Engineer: The target is the UPF0102 protein Marpi_0078 from Petrotogaceae: MNNKGKIYEDIAVKFLKKKGFKILKRNFTTRIGEIDIIAKDGNTLVFVEVKGGKDYYGNPAYRVNISKINKIIRVANIYINKFKPNFEETRIDVIGINDKFEISYFPDQRLI

The starting nanobody is: QVQLVESGGGMVQPGGSLRLSCAASGFTLSDARMSWVRRAPGKGPEWVSDIRRDGNRIYYADSVKGRFTISRDNAKNTLYLQMNSLKPEDTALYYCVKPGRYILDGDDSWGQGTQVTVSS

Predicted starting complex, target first:
């Protein structure tokens, strides 16, 4: 991970902590893919994708493509099987960070 | 069977207000996380607001923060979206959504949507 990617991820972690999320894992990597941040929002297990710089422009209609969503689901299942965390629900969220380090938060990517 | 019925949409001038309602049946609203999602003409869906089942965690999209308020009345099993200081860019079909509990099963329930039009 390059220095810009780490900066964006650090900003995202700080944002999630301020919202009361508990960070469980960062950069969970498997042979089939990776998840940037895994966190808990109460009893909801949240899998977070971080988009920064040129990959994001603060578009309010932004969404992760279906191929990436499916990959996150498969990696999330590997995490759940390995660590057996307690949860009642699961969710996929996106945090977008523009060139001015301003945050846009897009929860529940399956809905959009 | 889960059913969500939105109402309260309409035409309003910029700066005006509307309150959207979502009557829920087939489940207890206080047991569910609920969302508002909108779809503007020619655009994909945009998440607007989210309220957790315990009611103490509420989230808003940046584009509506400070102007919109999500709430619910558990006795009436009804979700609300109070929309103030409306702008032309808020014009959209607004959906009440009960998201599925798990990312694998895709068991999301959507209402029919209610149209909000903001124009002078």
């Amino acid at each position: 991970m390059n220095n810009k990617g780490k900066i964006y991820e650090d900003i995202a972690v700080k944002f999630l902590k301020k919202k009361g999320f508990k960070i469980l894992k960062r950069n969970f990597t498997t042979r089939i893919g990776e998840i940037d941040i895994i966190a808990k929002d109460g009893n909801t297990l949240v899998f977070v994708e971080v988009k920064g710089g040129k990959d994001y422009y603060g578009n309010p209609a932004y969404r992760v493509n279906i191929s990436k969503i499916n990959k996150i689901i498969r990696v999330a299942n590997i995490y759940i099987n390995k660590f057996k965390p307690n949860f009642e629900e699961t969710r996929i969220d996106v945090i977008g960070i523009n060139d001015k380090f301003e945050i846009s938060y897009f929860p529940d990517q399956r809905l959009i | 069977q889960v059913q969500l019925v939105e109402s309260g949409g309409g035409m309003v001038q910029p700066g005006g207000s509307l309150r959207l309602s979502c009557a829920a049946s087939g489940f207890t609203l206080s047991d569910a996380r609920m969302s508002w999602v909108r779809r503007a003409p020619g655009k994909g869906p945009e998440w607007v607001s989210d309220i957790r089942r315990d009611g103490n965690r509420i989230y808003y999209a940046d584009s509506v923060k400070g102007r919109f308020t999500i709430s619910r009345d558990n006795a009436k099993n009804t979700l609300y979206l109070q929309m103030n200081s409306l702008k032309p860019e808020d014009t959209a079909l607004y959906y009440c959504v009960k998201p599925g509990r798990y990312i694998l099963d895709g068991d999301d329930s959507w209402g029919q949507g209610t149209q909000v039009t903001v124009s002078s």

Where does it sit?

Analyst: All structures and outcomes here are computed predictions, not laboratory measurements. CDR3 lies along the target strand E89 to I92, beside the helix carrying I73. CDR1 and CDR2 face acidic target residues, including D41 and E89, while CDR3 and the framework cover the target's tail, R110 to I112. Numbering is sequential along each chain, with no antibody scheme.

Engineer: What does L104->W in CDR3 do?

Analyst: It scores far above the start and becomes the current lead. Leucine rests on target I73 and N77, whereas tryptophan reaches I80, F87 and T90. The broad ring probably covers this largely nonpolar patch more fully.

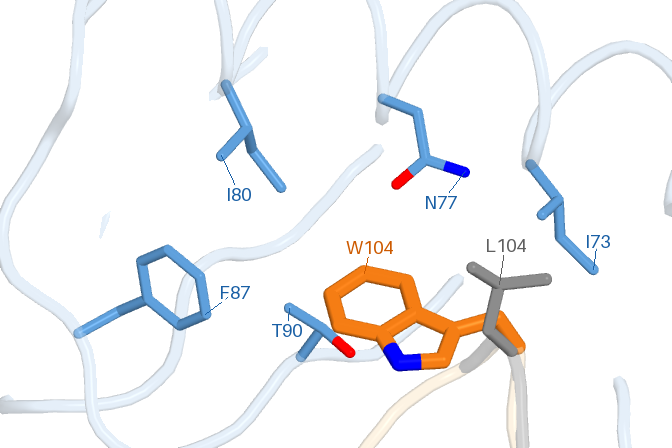
L104->W, with the old side chain gray, the new one orange, and target I73, N77, I80, F87 and T90 blue. Each close-up shows one of several predicted models, with close polar atoms joined by dashes; the text goes by what most predictions agree on, which may be fewer bonds.

Engineer: And Y59->H + G106->Y?

Analyst: The pair is predicted to bind more tightly and is carried forward. In CDR2, position 59 leaves target K19 and just grazes D41. In CDR3, glycine hardly reaches target R110, while tyrosine lies against both R110 and I73. This trial alone cannot divide the credit.

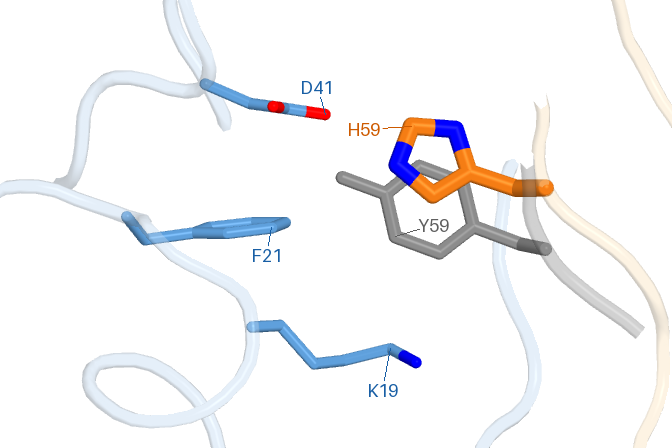
Y59->H near target K19, F21 and D41.

Engineer: What about H59->Y alone?

Analyst: It scores below the current lead, so histidine stays. Tyrosine touches target K19 and Y105, yet loses to a residue that only brushes D41. A smaller polar ring may suit that acidic neighbor better.

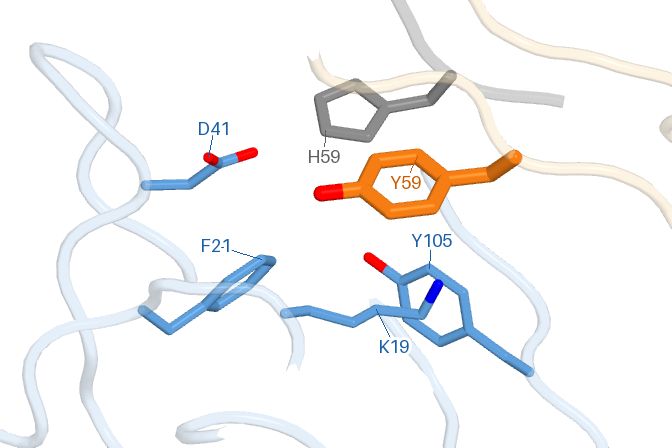
H59->Y with target K19, F21, D41 and Y105.

Engineer: How does S35->K in CDR1 fare?

Analyst: It is predicted to bind far more weakly. Serine skims target D108 and L111. Lysine forms a salt bridge with that aspartate, but binder V37 and P45 lose target I112, suggesting that the long side chain displaces the tail.

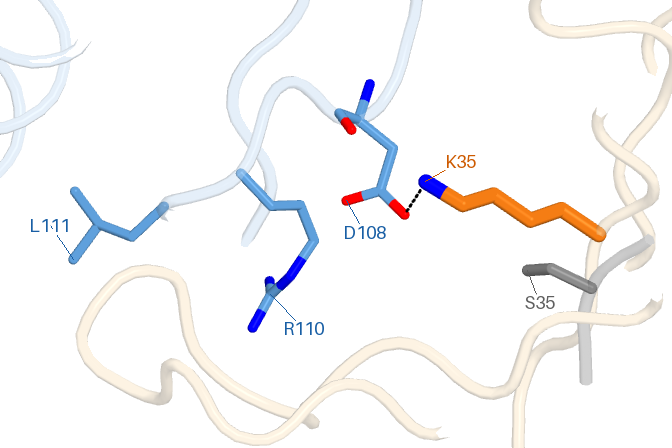
S35->K beside target D108, R110 and L111.

Engineer: And R101->P in CDR3?

Analyst: It scores about level with the current lead, which keeps arginine. Proline preserves the contact with target E89 and the backbone hydrogen bond to T90, though a few contacts elsewhere lapse. The positive charge seems dispensable here.

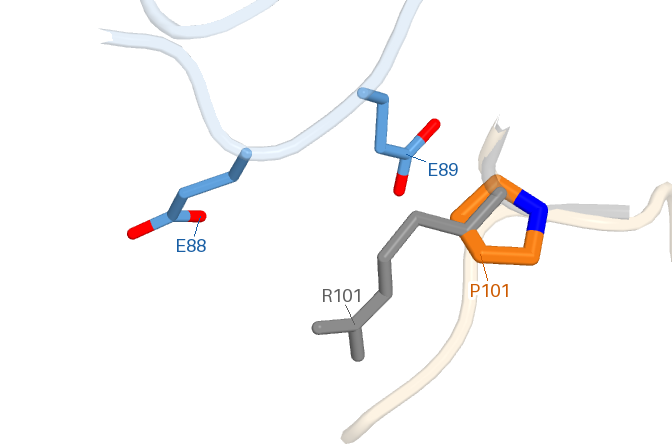
R101->P beside target E88 and E89.

Engineer: What happens with D105->L, in the same loop?

Analyst: Predicted binding is weaker. Aspartate has a backbone hydrogen bond with target R110, while leucine finds no steady partner. Binder Y102 and W104 also shed contacts, so aspartate may help hold the loop's shape.

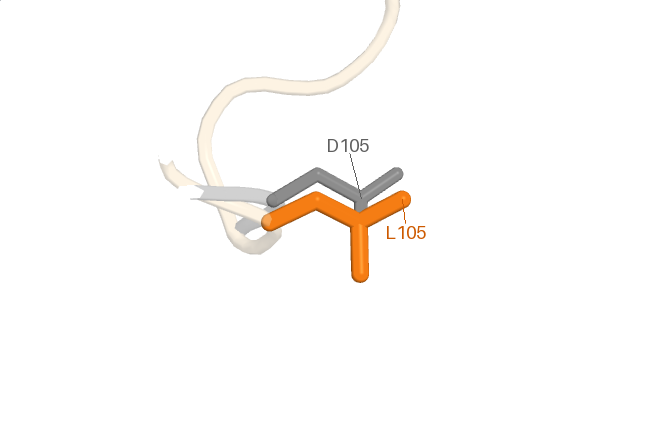
D105->L, with no target residue close enough to draw.

Engineer: What about D108->K in the binder's CDR3?

Analyst: That scores far below the current lead. Aspartate forms a salt bridge with target R110. Lysine still touches target L111 and adds I112, but puts a positive charge beside R110, probably turning attraction into repulsion.

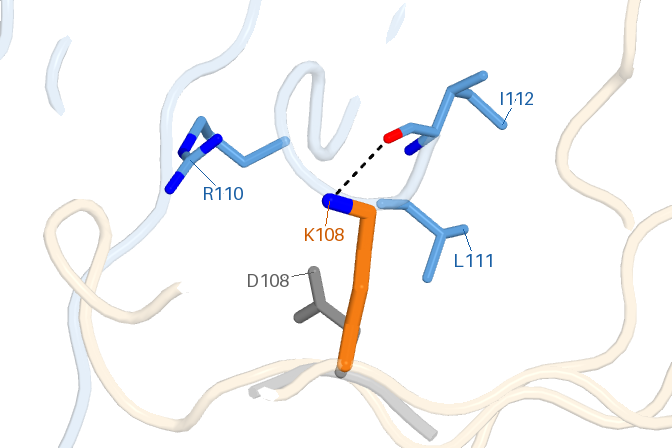
Binder D108->K with target R110, L111 and I112.

Engineer: And binder I103->F, also in CDR3?

Analyst: It is predicted to bind more weakly. Isoleucine sits in a pocket of target F47, I73, T90, R91 and I92, with backbone hydrogen bonds to T90 and R110. Phenylalanine keeps all this and also presses on A76 and R110. More contact need not mean better fit, and the ring may be the wrong shape.

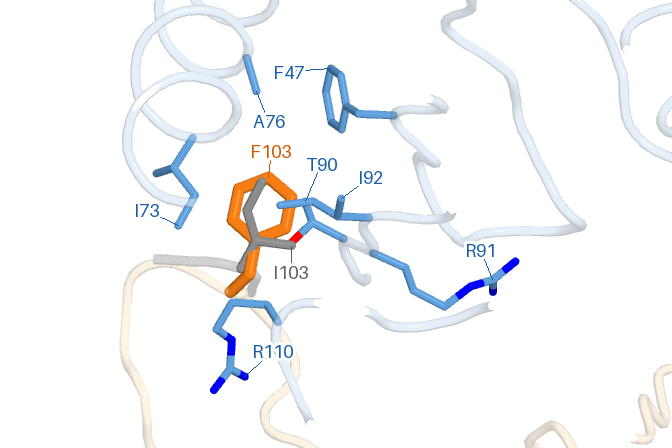
I103->F among target F47, I73, A76, T90 and I92.

Engineer: Next door, what does Y102->S do?

Analyst: It scores far below the current lead. Tyrosine lies against target F87 and E89, whereas serine merely grazes T90 and R110. Binder W104 also loses F87, so the ring plausibly both covers the target and positions its neighbors.

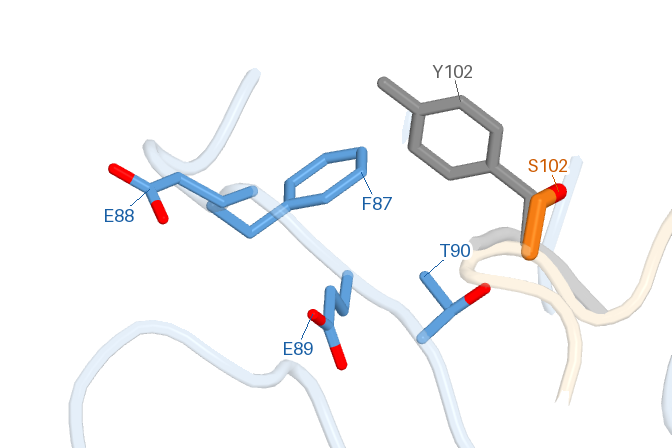
Y102->S near target F87, E88, E89 and T90.

Engineer: How about I103->G?

Analyst: Binding is predicted to be far weaker, and no reliable pose emerges. Glycine has no side chain for the pocket around target F47 and I92, so it likely removes an anchor and loosens the loop.

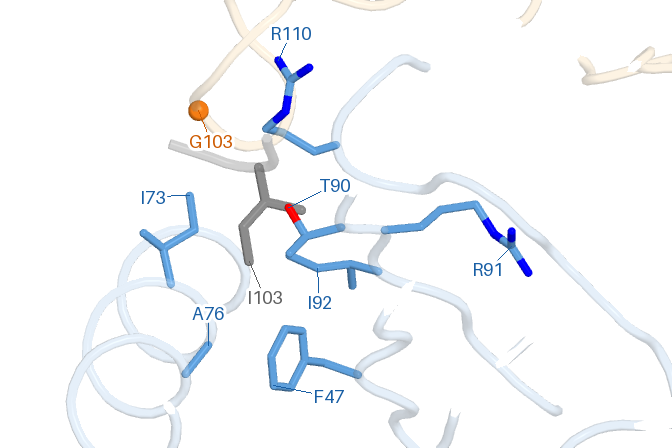
I103->G laid onto the earlier design's pose, with target F47, I73 and I92.

Engineer: Back in CDR1, what about R33->Y?

Analyst: This mutation scores far below the current lead. Arginine forms salt bridges with target E89 and D108. Tyrosine rests against target R91 and D108, but that packing apparently cannot replace the charge pairing.

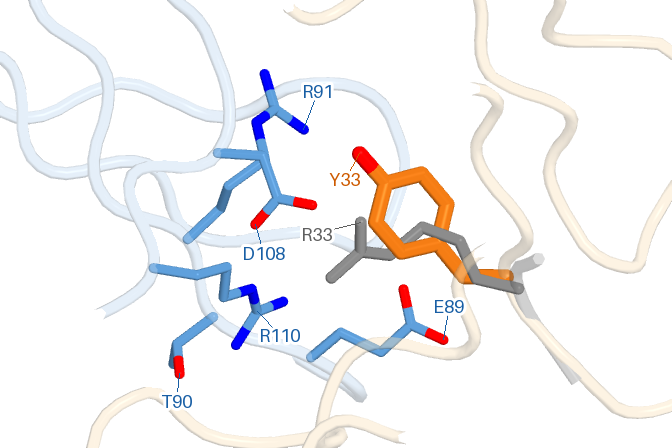
R33->Y with target E89, R91 and D108.

Engineer: And R33->Q + H59->K?

Analyst: The pair is predicted to bind far more weakly, with a placement too uncertain to read contacts from. Neutral glutamine cannot form arginine's salt bridges, but lysine replacing the histidine near target D41 could also contribute.

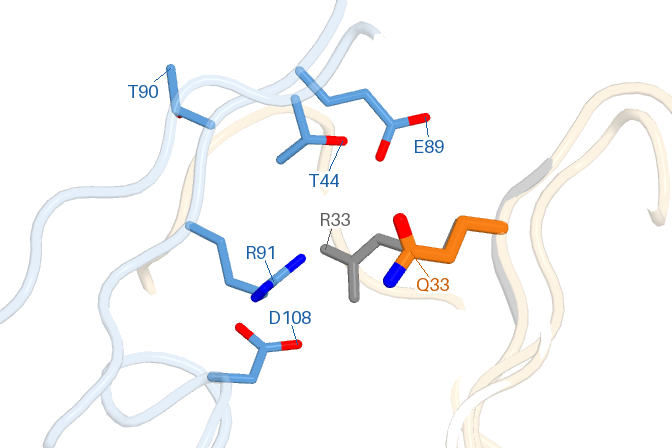
R33->Q laid onto the earlier design's pose, with target E89, R91 and D108.

Engineer: What comes of Y102->F + I103->L?

Analyst: Together they score below the current lead. Phenylalanine retains target F87 and E89 and adds E88, and leucine keeps isoleucine's pocket partners. Binder D105 loses its hydrogen bond to target R110, but the contacts offer no clear explanation.

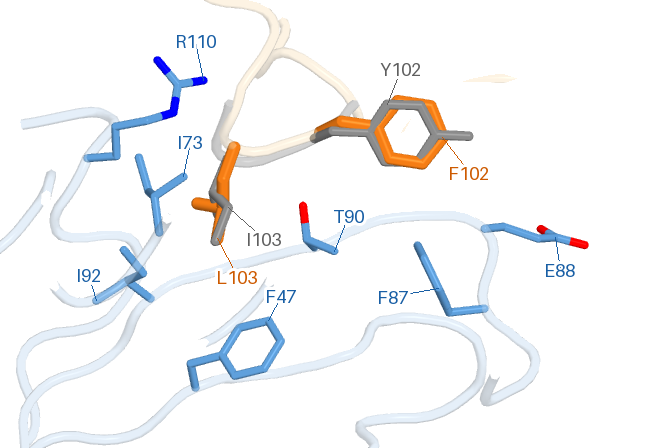
Y102->F + I103->L with target F47, I73, F87 and E88.

Engineer: And P99->Y + Y102->F, both in CDR3?

Analyst: Predicted binding is far weaker. Position 99 moves from target L111 to D108 and R110, while F102 keeps the old ring's contacts. Binder V37 and V97 lose their hold on the target's tail. Bulk at 99 may be responsible, though neither mutation is isolated.

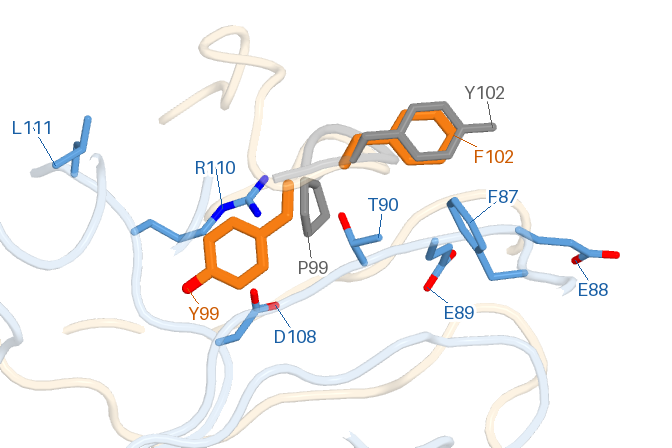
P99->Y + Y102->F with target F87, E89, D108, R110 and L111.

Engineer: What about P99->I + R101->Y?

Analyst: That variant scores far below the current lead and has no dependable pose. The original residues touch target L111 and E89, respectively. Losing proline's rigidity might unsettle CDR3, but both mutations could matter.

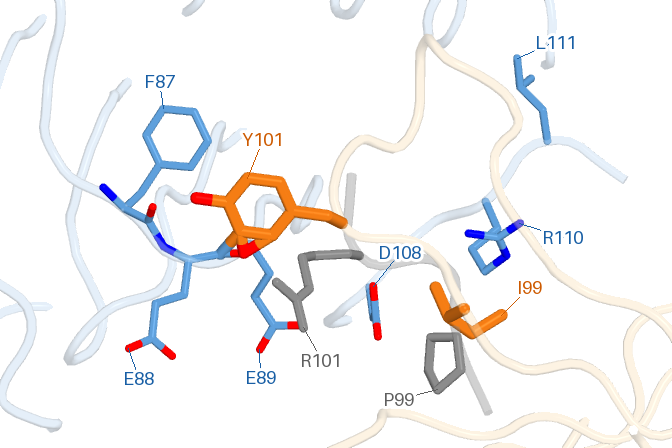
P99->I + R101->Y near target E88, E89, R110 and L111.

Engineer: How does R33->H do?

Analyst: It is predicted to bind far more weakly. Histidine, shorter and mostly neutral, scarcely reaches target E89 and makes neither salt bridge. As with tyrosine, binder R53 picks up E89, apparently without making up the loss.

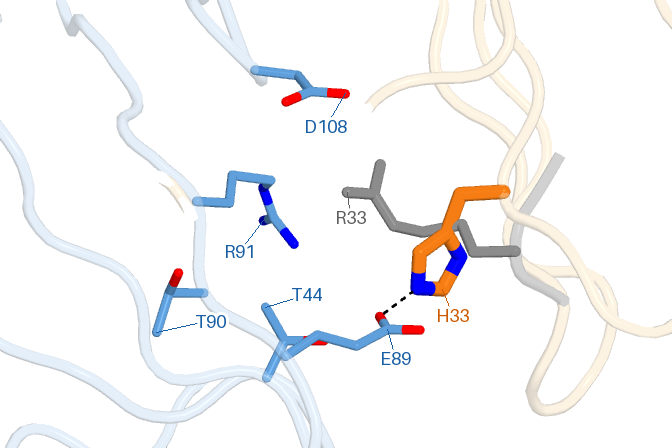
R33->H with target E89, R91 and D108.

Engineer: And I103->L + Y106->G?

Analyst: The combination scores far below the current lead. Leucine occupies the pocket but loses the backbone hydrogen bond to target R110, and glycine gives up tyrosine's packing against I73 and R110. The drop exceeds that of the other pair containing L103, which hints that Y106 matters.

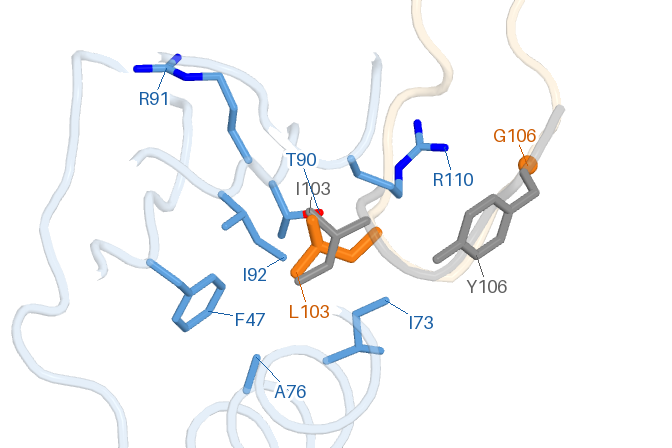
I103->L + Y106->G with target F47, I73, I92 and R110.

Engineer: What does R101->Y do alone?

Analyst: It scores below the current lead. Tyrosine keeps the contact with target E89 and the backbone bond to T90. Only binder R52's hydrogen bond to target T44 disappears, leaving the result largely unexplained.

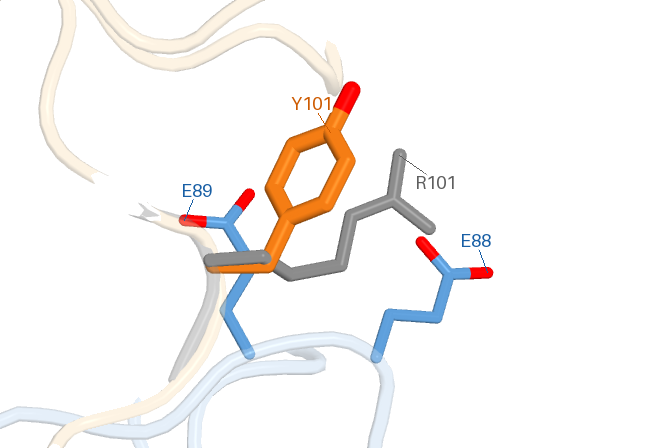
R101->Y beside target E88 and E89.

Engineer: And R52->S in CDR2?

Analyst: It is predicted to bind more tightly and becomes the current lead. Arginine has a salt bridge with target D41 and hydrogen bonds to its backbone and to T44, but sits near the positive R91. Serine makes no lasting contact, while binder R57 gains target K19 and G20, and binder H59 settles against D41. Less repulsion and crowding may outweigh the lost bonds.

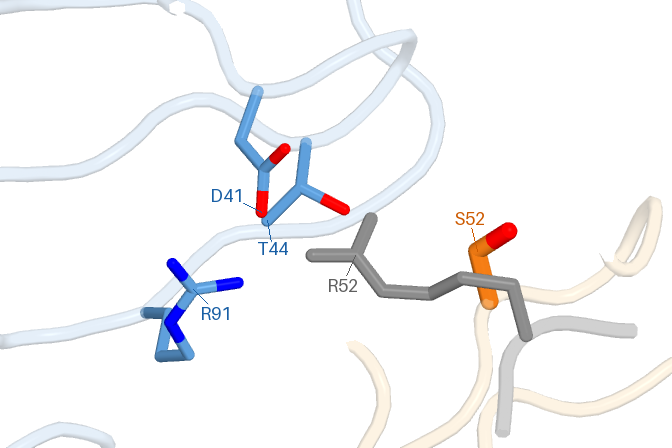
R52->S near target D41, T44 and R91.

Engineer: Which design is best overall?

Analyst: The one carrying R52->S + Y59->H + L104->W + G106->Y, which scores far above the start and has a confidently predicted interface: QVQLVESGGGMVQPGGSLRLSCAASGFTLSDARMSWVRRAPGKGPEWVSDISRDGNRIHYADSVKGRFTISRDNAKNTLYLQMNSLKPEDTALYYCVKPGRYIWDYDDSWGQGTQVTVSS

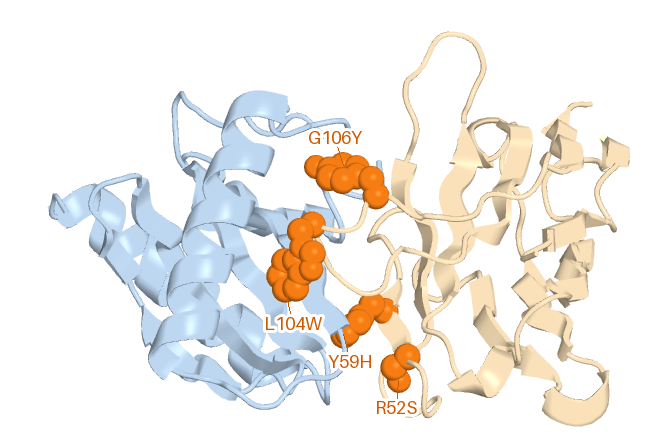
The whole final complex, target pale blue and binder pale orange, with side chains that differ from the start as orange spheres.

Engineer: What does this target want from a binder?

Analyst: The predictions favor a CDR3 that hydrogen bonds through its backbone to target T90 and places isoleucine at 103 in the adjoining pocket. Around it they favor aromatic rings at binder 102 and 104, and probably 106. They also favor specific charge pairs: binder R33 with target E89 and D108, and binder D108 with target R110. In CDR2, serine at 52 and histidine at 59 are preferred, with binder R57 supplying the salt bridge to target D41.

They favor keeping binder D105, and keeping target L111 and I112 covered by binder V37, P45, V97, P99 and W110. Position 101 accepts arginine or proline better than tyrosine. The changes they argue against are glycine or phenylalanine at 103, losing the charge at 33, reversing it at 108, and crowding the target's tail from 35 or perhaps 99, even when doing so adds a salt bridge.